Fitting a nanobody to a glutaredoxin-like domain

The target, a glutaredoxin-like domain from Thermoleophilaceae, posed a problem of mixed chemistry. Exposed hydrophobic side chains lay among acidic and basic ones, so a binder had to cover greasy surface without depriving nearby charges of water or a partner.

Target sequence: MTGEELVFVGKAGCHLCLERAEWVRAAARSRGLRLVELDASLDPALERLYGRRVPVLLHRERVLAELDFGPDELASALDRLIA

Starting nanobody: QVQLVESGGGLVQAGDSLRLSCAASGRTDSINAMGWFRQAPGKERERVASITLILGTADYADSVKGRFTISRDNAKRTLYLQMNTLKPEDTAVYYCAAVDRDFNMYWGQGTQVTVSS

In silico complex, binder last:
Amino acid sequence: MTGEELVFVGKAGCHLCLERAEWVRAAARSRGLRLVELDASLDPALERLYGRRVPVLLHRERVLAELDFGPDELASALDRLIA
Amino acid sequence: QVQLVESGGGLVQAGDSLRLSCAASGRTDSINAMGWFRQAPGKERERVASITLILGTADYADSVKGRFTISRDNAKRTLYLQMNTLKPEDTAVYYCAAVDRDFNMYWGQGTQVTVSS
Repeated sequence: MTGEELVFVGKAGCHLCLERAEWVRAAARSRGLRLVELDASLDPALERLYGRRVPVLLHRERVLAELDFGPDELASALDRLIA
Repeated sequence: QVQLVESGGGLVQAGDSLRLSCAASGRTDSINAMGWFRQAPGKERERVASITLILGTADYADSVKGRFTISRDNAKRTLYLQMNTLKPEDTAVYYCAAVDRDFNMYWGQGTQVTVSS
């Protein structure tokens, strides 16, 4: 990874993940930000770090949003990132 | 909506090599990661190797590092596991698994690998 991407981590069986992934995809696209989507279901390291915290959105290993975040919270976090 | 079919299992001797294949069909455009798991009798299913398709990054269980290689043929939608220097403790049913962008997980039927000493 180049370190410039947003990283979204979800997993199978995560009820919050699909809707928030859709919000993140749209918000990243509208801001011209690259997005990498990862799934902890097949990765023990991701499961250990984030398995109980999904969905989580990261940039340079910092958490920008996690769990039950809303669309306004997401937008604010991304706007602060690119400001 | 994704079907996975494994093949390539069999009975081999310790030190032999074997290549497993997993053919994916259906809505394969949405798959974002795939992997191989195995389950020996009386044990829990464990991850052997996985690959994140967007990044092409592979990860391996410590017990198989240096001996097994995961790879994918994008044109044929096929996942491979090259297993070299097989040991009796590698004996298990090997399963192909995939996750998609909607956070669904899919499993194949499994293929038996038996390594005799």

Residues are numbered sequentially along each chain, without an antibody numbering scheme. All structures and binding outcomes here were computed, and none was checked by experiment.

In the starting model, the binder's Phe103, in CDR3, nestled among target Phe8, Gly10, Lys11, Cys17, Leu18 and Ala21, while its Arg101 formed a salt bridge with target Glu37. The binder's Phe37, Ser50 and Val99 gathered around target Leu42. Each step altered the baseline, meaning the best design so far, and was compared with it.

Step 1. With Gly35→Tyr in CDR1 and Phe103→Leu in CDR3, predicted affinity weakened sharply. The variant had no reliable bound arrangement. Gly35 had only grazed target Leu42, and Phe103 had lain between target Phe8 and Leu18. Tyrosine may have crowded the first site, or leucine underfilled the second, but the effects could not be separated. Neither change was kept.

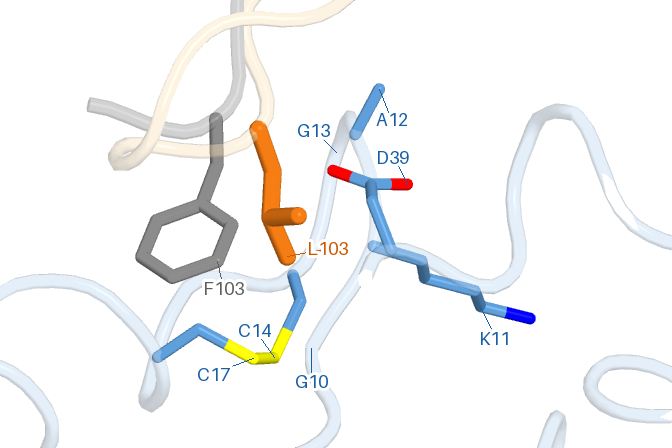
Phe103→Leu laid onto the baseline pose near target Gly10, Lys11 and Cys17, with the old side chain gray, the new one orange and target residues blue. Here and below, any dashes link polar atoms that lie close in one sampled model; the description keeps to bonds found in a majority of the models.

Step 2. With Asp100→Leu and Met105→Phe, both in CDR3, the binder was expected to bind more tightly. Position 100 had no lasting target contact either way. Phe105 retained methionine's contacts with target Ala12 and Ser41 and also reached Leu42, plausibly because a broad ring covers more nonpolar surface. Elsewhere, the binder's Ala33 met target Leu42, its Leu55 moved from Val36 to Leu38, and its Asp59 left the like-charged Asp43 for Pro44. Neither change could be credited alone, and both entered the baseline.

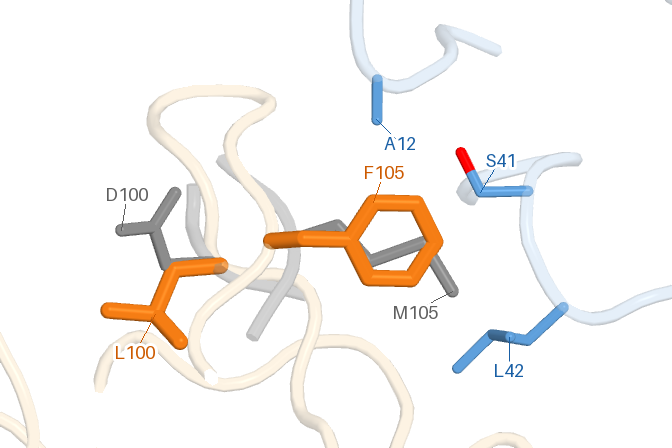
Met105→Phe and Asp100→Leu, shown with target Ala12, Ser41 and Leu42.

Step 3. What happened to predicted binding with Ala33→Tyr in CDR1 was that it fell steeply. Alanine's methyl group had rested against target Leu42, whereas the tyrosine variant could not be placed with confidence. This lone change suggested that there was too little room for a ring, and Ala33 stayed.

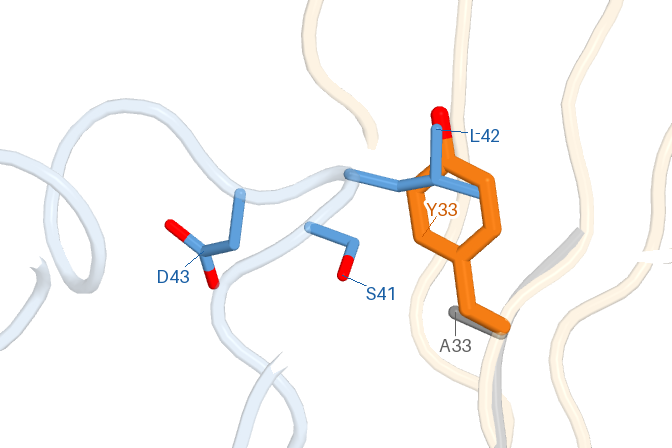
Ala33→Tyr laid onto the baseline pose beside target Ser41, Leu42 and Asp43.

Step 4. With Val99→Tyr and Phe103→Gln in CDR3, the binder appeared, in the prediction, to bind far less tightly. No dependable pose emerged. Val99 had touched target Asp39 and Leu42, and Phe103 had filled its pocket while making a backbone hydrogen bond to target Gly13. Extra bulk at 99 or a polar amide in a largely nonpolar pocket could each have been responsible. Both changes were dropped.

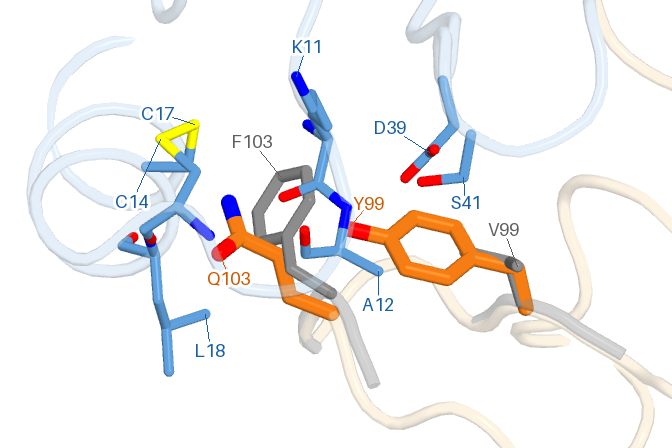
Phe103→Gln and Val99→Tyr laid onto the baseline pose near target Cys17, Leu18 and Asp39.

Step 5. As for the Val99→Ile variant, it was predicted to bind about the same. Isoleucine preserved valine's contacts with target Asp39 and Leu42 and added Ser41. The site apparently accepted a slightly longer branched side chain without rewarding it, so the baseline kept valine.

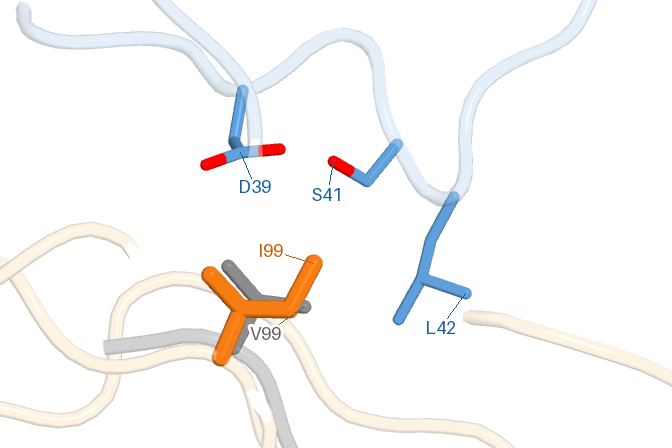
Val99→Ile beside target Asp39, Ser41 and Leu42.

Step 6. Leu55→Trp in CDR2 and Asp102→Leu in CDR3 together greatly weakened predicted affinity. The model found no convincing complex. Leu55 had lain against target Met1 and Leu38, while Asp102 had merely brushed Leu18. Tryptophan may have been too large, or the loop may have needed aspartate, but the contacts did not settle which. Neither change was carried forward.

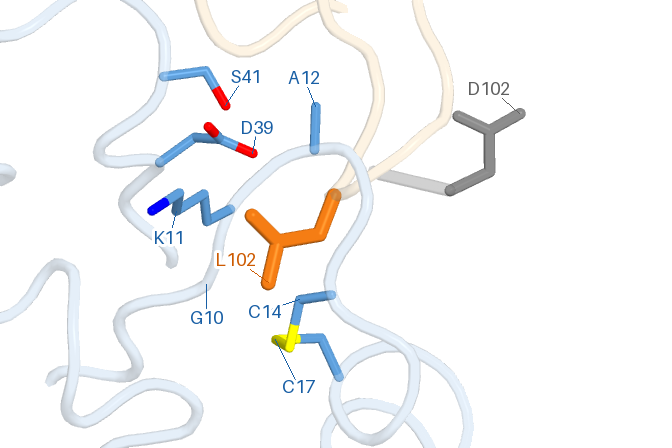
Asp102→Leu laid onto the baseline pose, with target Lys11, Cys14 and Cys17 among the residues drawn.

Step 7. With Ser50→Arg in CDR2 and Phe105→Tyr in CDR3, the binder was expected to bind much less tightly. Its placement became uncertain. Ser50 had both touched target Leu42 and hydrogen-bonded to its backbone, a close fit that a long arginine would probably struggle to reproduce. The new hydroxyl at 105, where phenylalanine had also met Leu42, could have contributed. The baseline stood.

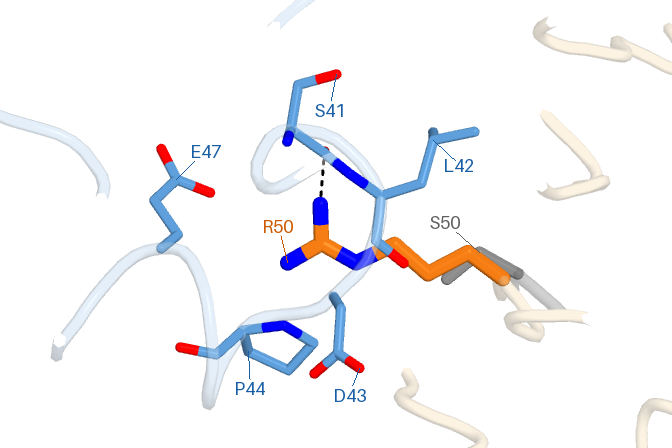
Ser50→Arg near target Leu42, Asp43, Pro44 and Glu47.

Step 8. With Thr52→Asn in CDR2, predicted binding went up. Threonine had hardly reached target Asp43, but asparagine formed a hydrogen bond with it. An amide that extends a little farther is a natural partner for an acidic residue, which probably explained the gain. The binder's Ile54 also came against target Leu38, although Phe103 lost its backbone bond to target Gly13. Asn52 joined the baseline.

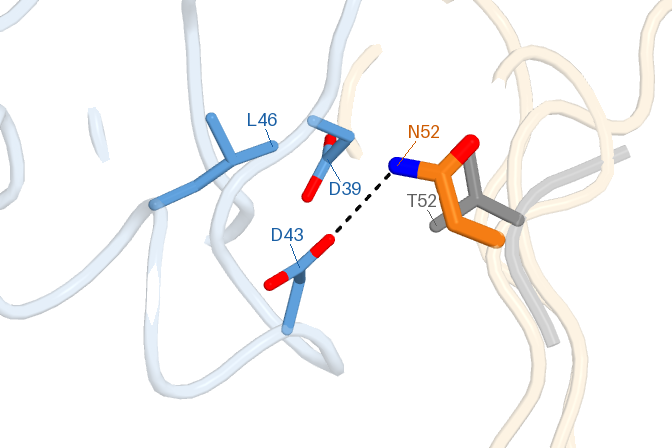
Thr52→Asn with target Asp39, Asp43 and Leu46.

Step 9. With Asp102→Glu and Phe103→Tyr in CDR3, the modelled binder appeared to bind far less tightly. Glu102 now leaned on target Leu18, while Tyr103 lost that contact and hydrogen-bonded to target Glu37. The new bond may not have repaid the cost of burying a hydroxyl, or glutamate may have suited its nonpolar neighbor poorly. Both changes were discarded.

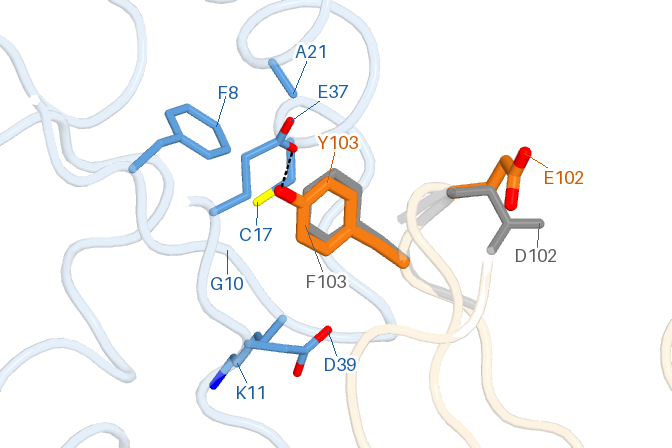
Phe103→Tyr and Asp102→Glu, shown with target Phe8, Cys17, Ala21 and Glu37.

Step 10. The variant combining Asn32→Thr in CDR1 with Leu53→Val and Ile54→Pro in CDR2 was predicted to bind better. Position 32 still only skimmed the target, and 53 still made no steady contact. Pro54, however, touched both Val36 and Leu38 on a target strand, where isoleucine had reached only Leu38. The binder's Ala33 gained target Asp39, and Phe103 recovered its bond to target Gly13. All three changes entered the baseline, their separate contributions unresolved at this point.

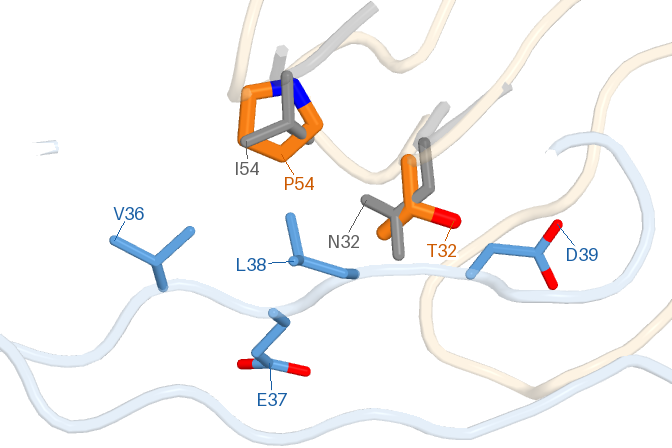
Ile54→Pro and Asn32→Thr along target Val36, Glu37, Leu38 and Asp39.

Step 11. Pro54→Ile, which restored the original residue, weakened predicted affinity. The contact with target Val36 vanished, as did Ala33's contact with target Asp39 and Asn52's hydrogen bond to target Asp43. This reversal isolated a benefit of proline, whose ring restricts the backbone and may have held CDR2 in a useful shape. Pro54 was retained.

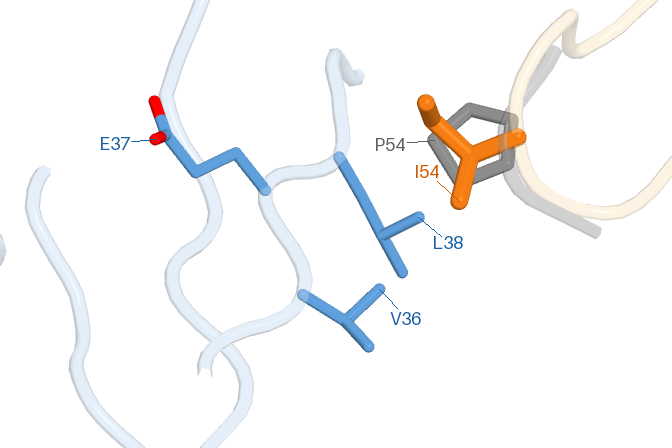
Pro54→Ile beside target Val36, Glu37 and Leu38.

Step 12. With Gly35→Tyr, Ser50→Asp and Asp102→Ser, one in each CDR, the binder was expected to bind far less tightly. No trustworthy pose remained. Tyrosine again added bulk near target Leu42, and aspartate, normally unable to donate a hydrogen bond, put negative charge near target Asp43. Either was a plausible cause, and the effect of Ser102 was unknown. None was kept.

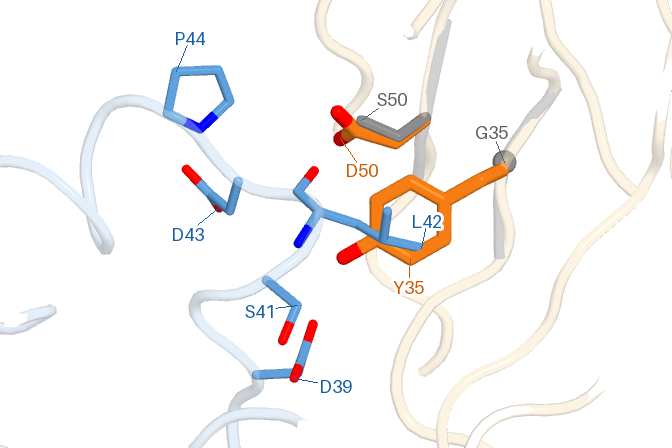
Gly35→Tyr and Ser50→Asp laid onto the baseline pose near target Asp39, Leu42 and Asp43.

Step 13. With Pro54→Tyr, predicted binding went down. Tyrosine maintained the contacts with target Val36 and Leu38 and even added Met1. Contacts alone therefore did not explain the decline, which was consistent with proline's value lying in loop shape. The baseline was unchanged.

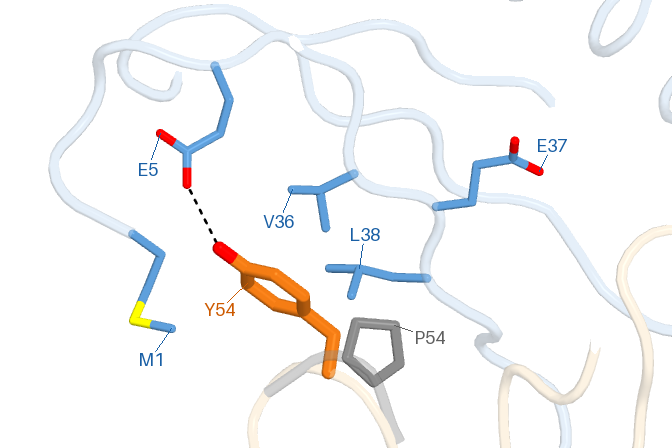
Pro54→Tyr with target Met1, Val36 and Leu38.

Step 14. With Pro54→Leu and Leu55→Pro, the binder appeared to bind much less tightly in the model. Leu54 scarcely touched target Val36 and Leu38, and Pro55 lacked leucine's hold on target Met1 and Leu38. Moving the proline along by one position seemingly drew CDR2 away from this hydrophobic patch. The original order was kept.

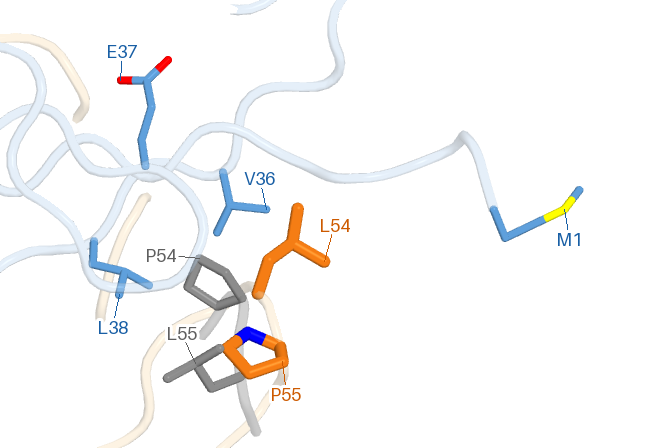
Pro54→Leu and Leu55→Pro near target Met1, Val36 and Leu38.

Step 15. As for the variant with Asp102→Glu and Phe105→Ser, it was predicted to bind far worse. Glu102 again met target Leu18, but Ser105 gave up the ring's contacts with target Ala12, Ser41 and Leu42. Asn52's bond to target Asp43 also disappeared. Lost nonpolar coverage was a likely cause, though glutamate, shared with step 9, could not be cleared. Neither change was adopted.

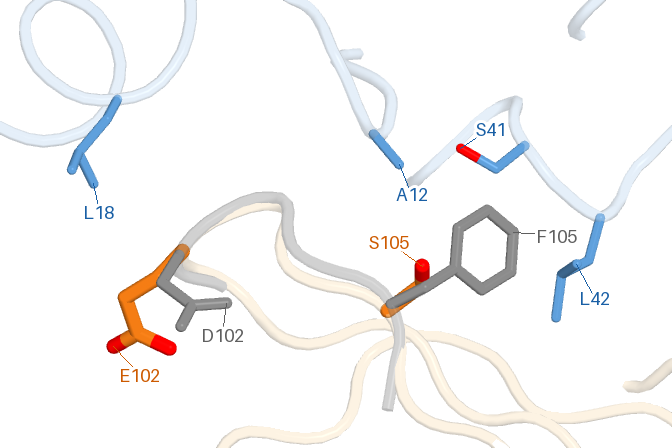
Phe105→Ser and Asp102→Glu, shown with target Ala12, Leu18, Ser41 and Leu42.

Step 16. Asn52→His weakened predicted affinity. Histidine still hydrogen-bonded to target Asp43 and added a contact with Leu38, but the binder's Ala33, Pro54 and Asp59 lost their respective contacts with target Asp39, Leu38 and Pro44. The larger ring may have displaced its neighbors, so Asn52 stayed.

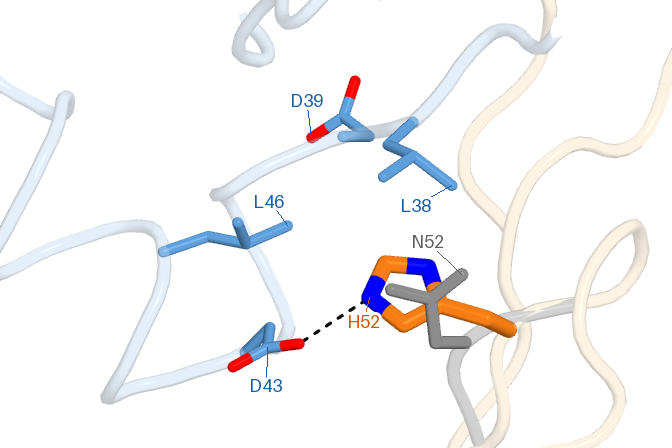
Asn52→His among target Leu38, Asp39, Asp43 and Leu46.

The best design overall came from step 10 and carried Asn32→Thr, Thr52→Asn, Leu53→Val, Ile54→Pro, Asp100→Leu and Met105→Phe. It had a confidently modelled interface and was predicted to bind far better than the starting nanobody.

Final nanobody: QVQLVESGGGLVQAGDSLRLSCAASGRTDSITAMGWFRQAPGKERERVASINVPLGTADYADSVKGRFTISRDNAKRTLYLQMNTLKPEDTAVYYCAAVLRDFNFYWGQGTQVTVSS

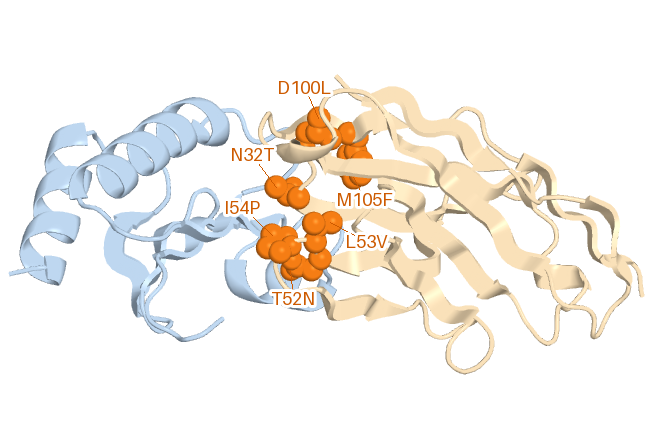
The final complex, with the target pale blue, the binder pale orange and side chains that differ from the start as orange spheres.

The predictions favored a close, mostly nonpolar enclosure for target Leu42: small residues at binder positions 33, 35 and 50, valine or isoleucine at 99, and phenylalanine at 105. They also favored keeping Phe103 in the pocket by target Phe8 and Leu18, although its replacements were never tried alone. The binder's Phe37 and the salt bridge from its Arg101 to target Glu37 persisted but went untested.

In CDR2, the clearest predicted preferences were a compact amide at 52 for target Asp43 and proline at 54 against target Val36 and Leu38, with Leu55 alongside. The predictions argued against a bulky ring at 33, against replacing Pro54 and, less directly, against bulk or charge at 35 and 50 or disturbing Asp102. Additional contacts did not by themselves improve predicted binding.